A phenylalanine sits on one helix of the target, a BAG domain-containing protein from Perkinsus, in a site otherwise rich in charged side chains. The binder is a nanobody of 118 residues, numbered sequentially along the chain rather than by an antibody scheme.

Target sequence: MSALSQETCGALEELDRQLADIEAEVRQVEGELDSGCLTPERAQHVLAQVEARLDKLQFRGIDEIETGNLHSGKETAKYARKELVRRAEQLSQKIESIFRHLHAAA

Starting binder: EVQLVESGGGLVQPGGSLRLSCAASDYDISISSMGWYRQAPGKGREFVAAITRRGTTNYADSVKGRFTISRDNSKNTVYLQMNSLRAEDTAVYYCAALGSRSSSGFYWGQGTQVTVSS

This is the structural model for those sequences.
Amino acid sequence: MSALSQETCGALEELDRQLADIEAEVRQVEGELDSGCLTPERAQHVLAQVEARLDKLQFRGIDEIETGNLHSGKETAKYARKELVRRAEQLSQKIESIFRHLHAAA
Amino acid sequence: EVQLVESGGGLVQPGGSLRLSCAASDYDISISSMGWYRQAPGKGREFVAAITRRGTTNYADSVKGRFTISRDNSKNTVYLQMNSLRAEDTAVYYCAALGSRSSSGFYWGQGTQVTVSS
């Protein structure tokens, strides 16, 4: 694999890891809300920080991945980037849903 | 059709200020993170600033402390206040909205020119 392809694959793997960490944190907040171990006020604070991390990943991470110049692995990298975009958008919608639930319960 | 229209660009002297606006139509910015990018001649598009739905901001190091992104959801508009402008800030500035229908995840405006020159 060329040095450029290895850099792109490494960047995609790191973004995948960061996104998975954010996904896991949202699941943990949901569980702590369901069990009563986290107050709605503290959940809102934590989720705002999580949302900011996701935003940074979307605007500065995923968008900056350049796939057009790869000779090998180009189609795989394009699909991996698209999957990261889809997962990030789905997670953003889930965070918004949790915020709406917390506001309605107030 | 989603449209983002930037305005407020122009010619300004070094040290001066400009305020850019980005008005959205057929798209509700309250559901979206919004951002600004810029592109100088012969260079790639560069991140400038972003703001989450909740108002949390993020800036490129080169503009931090000089530029302020803000949003007014009631006017469906995002702003970029640019103070202490420098020649290297000369670029076309683009508004971006994070949207699920784009293959890159963004909707883009057409851009507004900012020129910093004495």

All structures and binding outcomes here are computational estimates, and none has been measured.

In the starting model, binder residues Ser33, Tyr37, Phe47, Ala50, Leu98 and Phe106 surround that phenylalanine, the target's Phe59. In CDR2, Arg53 and Arg54 form salt bridges with the target's Glu51 and Glu96. Each variant is compared with its parent sequence, the best design up to that point.

## Variant 1: L98F

Predicted binding affinity following L98F turns out lower. In the parent, Leu98 of CDR3 rests against the target's Gln58 and Phe59. The variant yields no reliable pose, so its contacts are unknown, but a rigid aromatic ring may fit this space less well than leucine does. Leu98 stays.

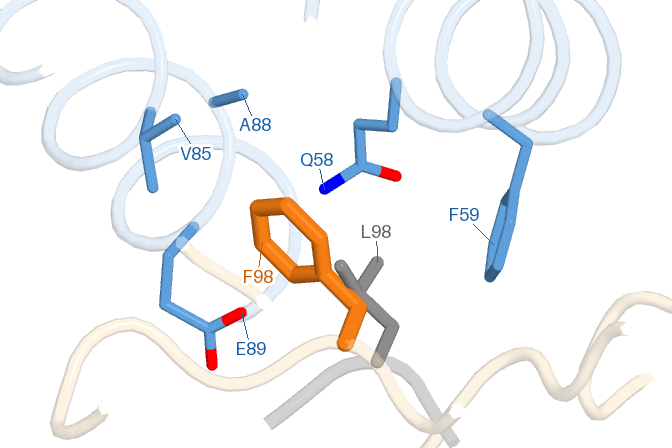
L98F near target Gln58 and Phe59, with the old side chain in gray, the new one in orange and target residues in blue. In every panel, a dashed line is a polar contact in that particular model; the discussion ignores those that don't recur across predictions.

## Variant 2: G35V

Entry note: the G35V variant is predicted to bind less tightly than the parent sequence. Gly35 of CDR1 only grazes the target's Phe59, and with valine the complex cannot be modelled with confidence. The absence of a side chain may be what leaves room for the target's ring. Glycine is retained.

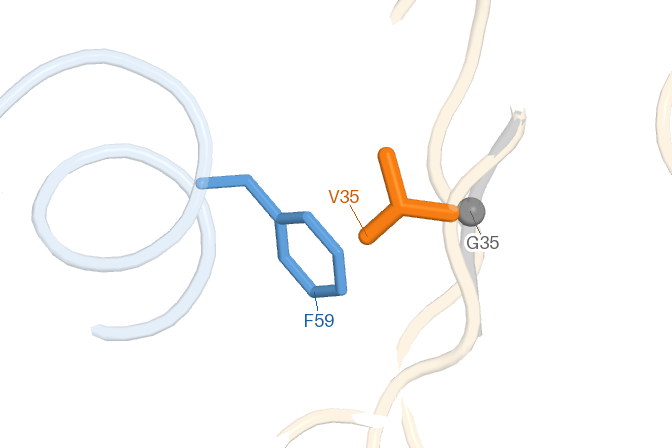
G35V overlaid on the parent's pose, beside target Phe59.

## Variant 3: N58V

Modelled binding strength for the N58V variant seems lower than for the parent sequence. Asn58 of CDR2 lies at the fringe of the target's Lys56 and Arg60. Valine has no polar group and branches close to the backbone, which may suit this spot poorly, though there is no dependable pose to check. The replacement is dropped.

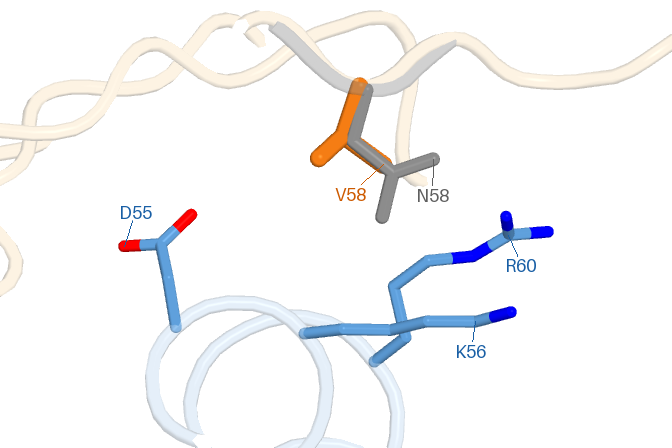
N58V overlaid on the parent's pose, near target Asp55, Lys56 and Arg60.

## Variant 4: M34L

Computed affinity following M34L turns out higher. This CDR1 position makes only glancing contact with the target's Phe59, before and after, while binder Tyr37 gains packing against target Asp63. Residue 34 usually points into a nanobody's core, so leucine may act indirectly by settling the binding face. M34L joins the parent sequence.

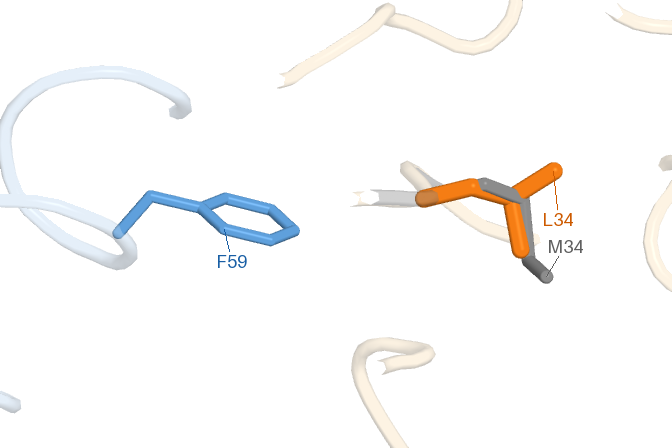
M34L shown with target Phe59.

## Variant 5: N58Q

Entry note: the N58Q variant is expected to bind less tightly than the parent sequence. In the updated parent, binder Asn58 hydrogen-bonds to target Arg60. Glutamine, one carbon longer, instead bonds to the backbone of target Ala52 and lies against Lys56. The new contacts apparently do not make up for leaving Arg60, and the parent stands.

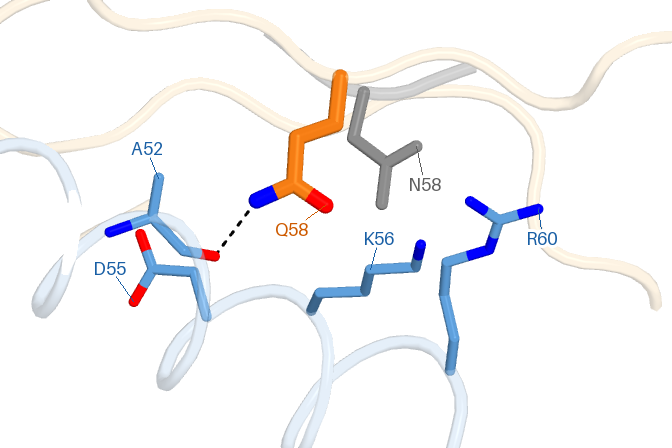
N58Q among target Ala52, Asp55, Lys56 and Arg60.

## Variant 6: N58L

Predicted binding strength for the N58L variant seems level with the parent sequence. Leucine gives up the hydrogen bond to target Arg60 and leans on Lys56, whose long carbon chain offers a nonpolar surface. The exchange looks roughly even, and the parent keeps Asn58.

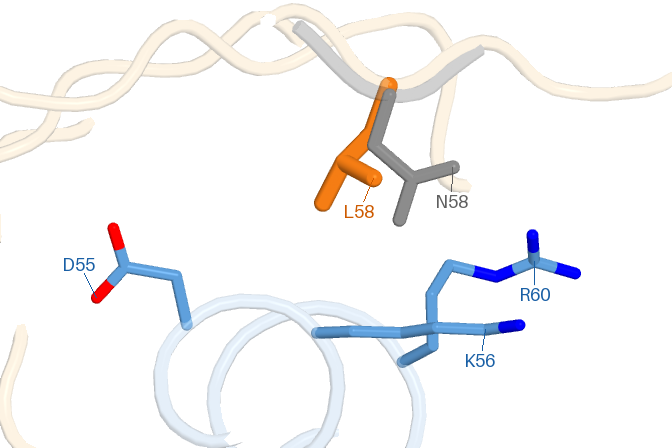
N58L beside target Asp55, Lys56 and Arg60.

## Variant 7: S102Y

Modelled affinity following S102Y turns out much lower. Ser102 of CDR3 just brushes the target's Glu89, and the tyrosine variant has no trustworthy pose. So slight a contact does not explain the size of the drop, though a bulky ring could crowd the helix or reshape the loop. Serine remains.

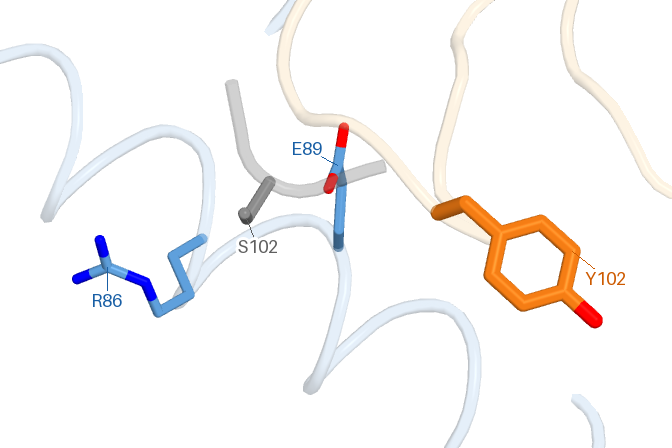
S102Y overlaid on the parent's pose, near target Arg86 and Glu89.

## Variant 8: T52N

Entry note: the T52N variant is predicted to bind more tightly than the parent sequence. Thr52 of CDR2 packs against the target's Asp55. Asparagine keeps that packing and adds a hydrogen bond, while binder Ser33 loses its own bond to Asp55. The amide may be the better-placed donor for this carboxylate. T52N is carried forward.

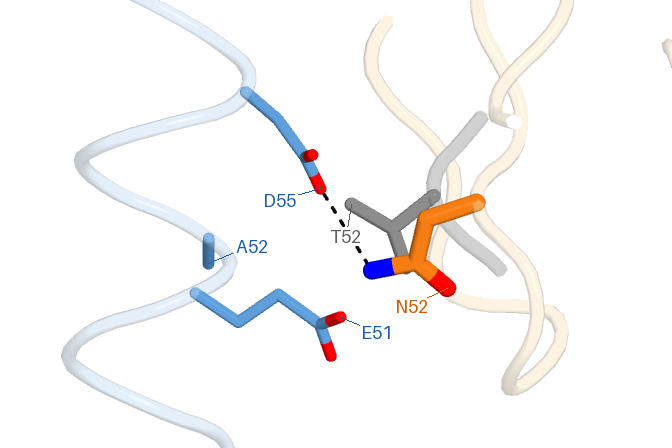
T52N with target Glu51, Ala52 and Asp55.

## Variant 9: R54W

Computed binding strength for the R54W variant seems far lower than for the parent sequence. Arg54 of CDR2 lies against the target's Glu51 and Phe99 and forms salt bridges with Glu51 and Glu96. Tryptophan keeps the packing, hydrogen-bonds to Glu51 and reaches target Gln44, Leu47 and Ala48, but it carries no charge.

The pose shifts. Binder Ser33, Arg53 and Thr56 gain contacts, while Tyr37 loses its packing on target Asp63 and Asn52 its packing on Asp55. Extra surface appears to be a poor substitute for a positive charge between two glutamates. Arg54 stays.

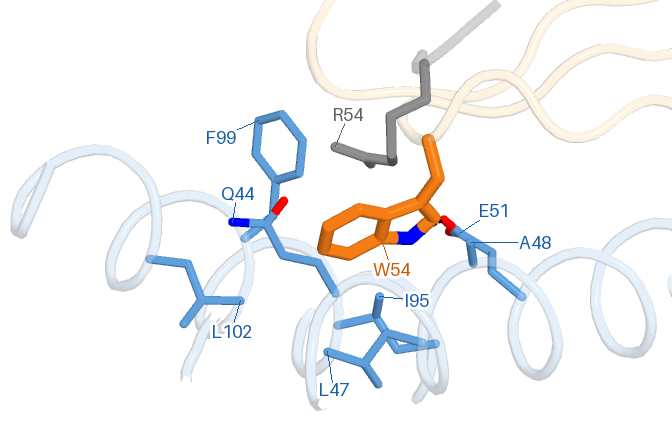
R54W near target Gln44, Leu47, Ala48, Glu51 and Phe99.

## Variant 10: S33I/A50Y/R54V/S104F

Predicted affinity following S33I/A50Y/R54V/S104F turns out much lower, and no convincing pose emerges. In the parent, Ser33 of CDR1 and Ala50 of CDR2 sit against the target's Phe59, Arg54 pairs with Glu51 and Glu96, and Ser104 of CDR3 skims Arg81 and Val85. Crowding around Phe59 and removal of the arginine's charge are both plausible causes, but the four replacements cannot be judged separately. None is kept.

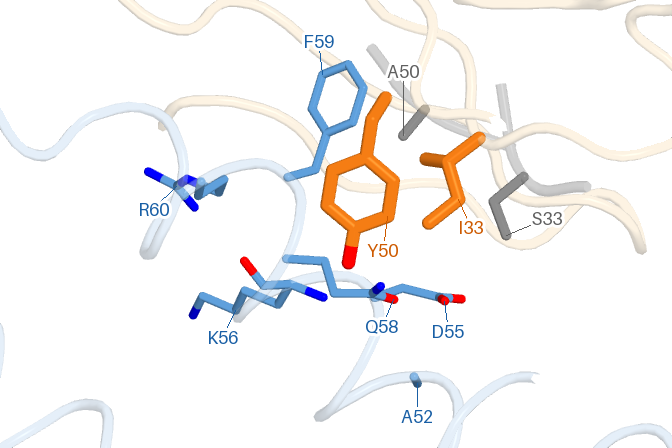
A50Y and S33I with target Asp55, Gln58, Phe59 and Arg60.

## Variant 11: N58L with Asn52 present

Entry note: the N58L variant is now expected to bind more tightly than the parent sequence. Here binder Asn58 touches target Lys56 and hydrogen-bonds to Arg60, whereas leucine packs against both. The backbone of binder Ser103 also gains a hydrogen bond to target Arg81.

The same replacement is neutral in variant 6, where position 52 is threonine and leucine packs against Lys56 alone. Asn52 may seat CDR2 so that leucine can reach both side chains, a reason to retest neutral replacements when their surroundings change. N58L is adopted.

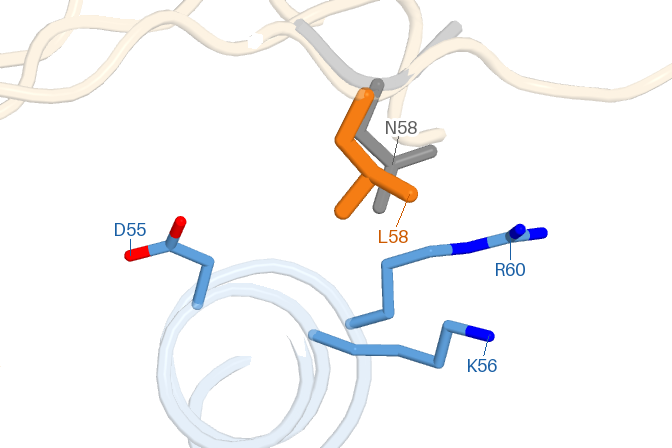
N58L in the Asn52 background, beside target Asp55, Lys56 and Arg60.

## Variant 12: F106W

Modelled binding strength for the F106W variant seems lower than for the parent sequence. Phe106 of CDR3 spans the target's Phe59 and Asp63, and tryptophan holds only Phe59. Binder Arg53 gains a hydrogen bond to target Ser92, but Ser103 loses its bond to Arg81. The larger ring probably fits less neatly, and phenylalanine is retained.

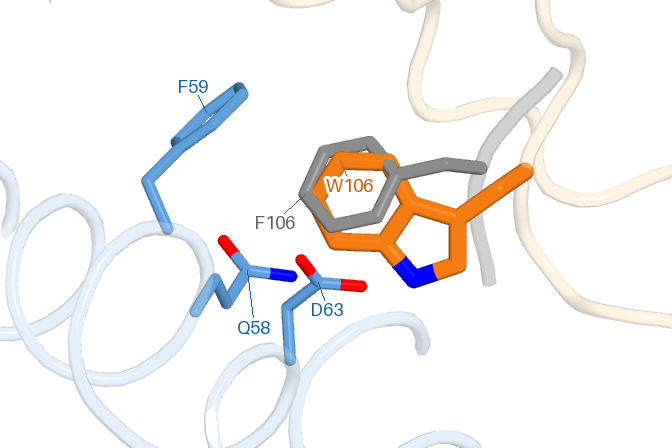
F106W near target Gln58, Phe59 and Asp63.

## Variant 13: F106Y

Computed affinity following F106Y turns out lower. Tyrosine keeps the contact with target Asp63 and hydrogen-bonds to the backbone of Gln58, but no longer packs against Phe59. Binder Asn52 and Ser100 gain hydrogen bonds to target Glu51 and Glu89 respectively, while the Arg54 salt bridge to Glu96 and the Ser103 bond to Arg81 disappear. Taken with the tryptophan result, this suggests that position 106 does best when it covers both Phe59 and Asp63. Phe106 stays.

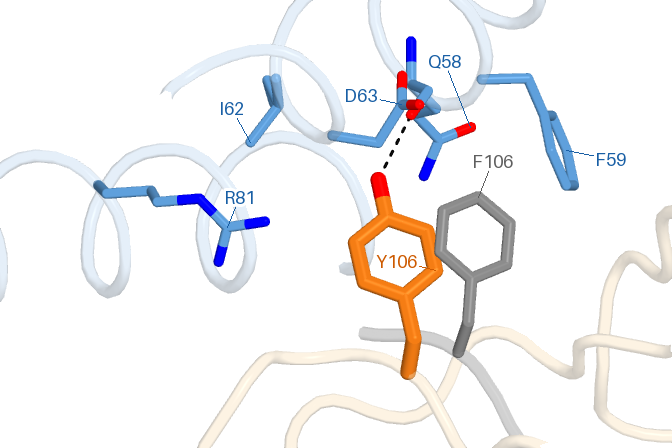
F106Y with target Gln58, Phe59, Asp63 and Arg81.

## Variant 14: N52Y

Entry note: the N52Y variant is predicted to bind much less tightly than the parent sequence. Tyrosine lies against target Ala52 and Asp55 and bonds to the backbone of Lys56, but asparagine's hydrogen bond to Asp55 is gone. A salt bridge gained between binder Arg53 and target Glu51 does not compensate. Threonine also lacks the Asp55 bond, so the ring's bulk may add to the penalty. Asn52 remains.

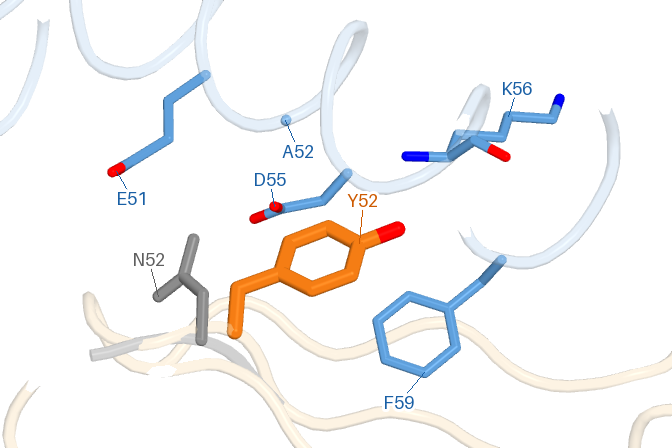
N52Y among target Ala52, Asp55, Lys56 and Phe59.

## Variant 15: G35L

Predicted binding strength for the G35L variant seems far lower than for the parent sequence. Binder Gly35 still has only marginal contact with the target's Phe59, and leucine, like valine, gives no credible pose. Its side chain plausibly takes up space that the ring needs. The parent is unchanged.

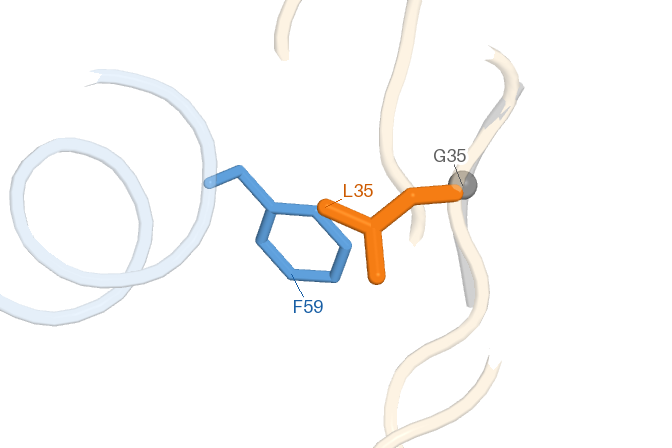
G35L overlaid on the parent's pose, beside target Phe59.

## Variant 16: G35M

Modelled affinity following G35M turns out much lower, again without a reliable pose. Methionine is unbranched and flexible, yet it also fails to stand in for glycine next to target Phe59. Volume, more than shape, looks like the shared problem at binder position 35. Gly35 is kept.

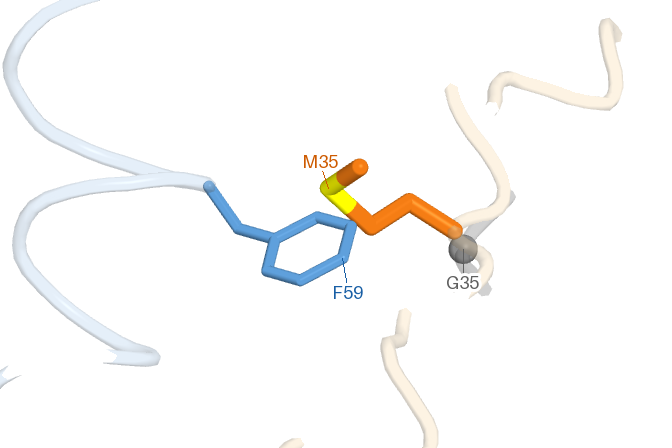
G35M overlaid on the parent's pose, next to target Phe59.

## Variant 17: T57P/R101P/S103P/S104D

Entry note: the T57P/R101P/S103P/S104D variant is expected to bind more tightly than the parent sequence. Position 57 of CDR2 has no stable target contact before or after. In CDR3, Pro101 loses arginine's faint contact with target Lys82, and Pro103 trades a backbone hydrogen bond to Arg81 for light contact with Arg81, Lys82 and Val85. Asp104, like the serine before it, only skims Arg81 and Val85. Binder Arg53 gains hydrogen bonds to the backbone and side chain of target Ser92.

These contacts do not clearly explain the gain. Prolines may stiffen the loops, and a less positive CDR3 may suit the basic Arg81 and Lys82, but no single replacement can be credited. All four are carried forward.

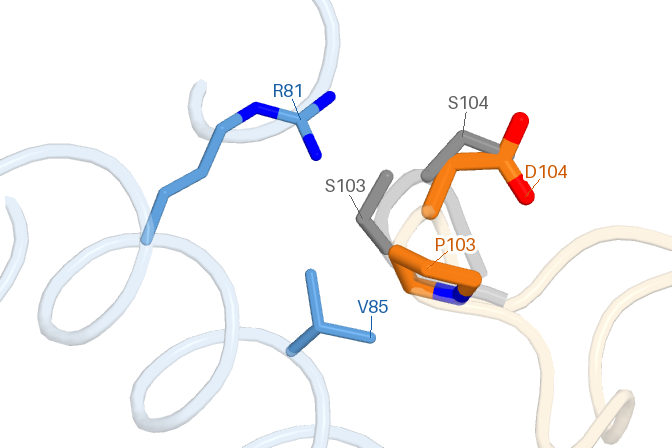
S103P and S104D near target Arg81 and Val85.

## The final design

The best design overall carries M34L/T52N/T57P/N58L/R101P/S103P/S104D. It is predicted to bind far better than the starting sequence, and its interface is modelled with confidence.

Final binder: EVQLVESGGGLVQPGGSLRLSCAASDYDISISSLGWYRQAPGKGREFVAAINRRGTPLYADSVKGRFTISRDNSKNTVYLQMNSLRAEDTAVYYCAALGSPSPDGFYWGQGTQVTVSS

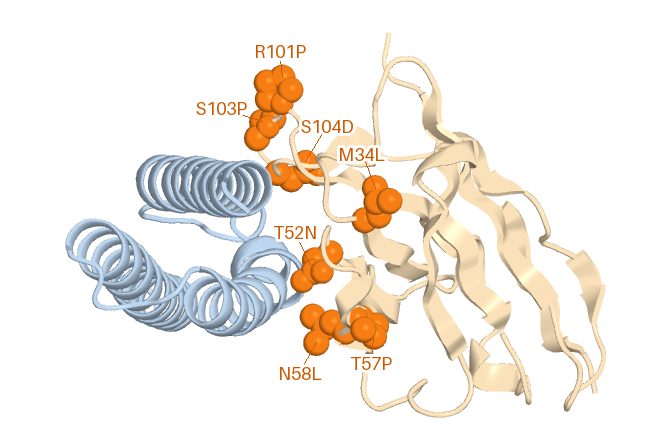
The whole final complex, with the target in pale blue, the binder in pale orange and side chains that differ from the start as orange spheres.

## What this target wants

The predictions favor a close-fitting pocket around target Phe59, built from binder Ser33, Tyr37, Phe47, Ala50, Leu98 and Phe106, with glycine at 35 apparently leaving room. Tyr37 also hydrogen-bonds to the Phe59 backbone, and framework Arg45 forms a salt bridge with nearby target Asp63. Leucine is preferred just behind this face, at binder position 34.

In CDR2, the models favor arginines at 53 and 54 facing target Glu51 and Glu96, although only 54 is tested. They also favor a compact hydrogen-bond donor, asparagine, at 52 for target Asp55 and, with that in place, leucine at 58 against target Lys56 and Arg60. The three prolines and Asp104 are supported only as a set.

The predictions argue against adding a side chain at binder position 35, enlarging Leu98 or Phe106, placing valine or glutamine at 58, and introducing large aromatic rings at 52, 54 or 102.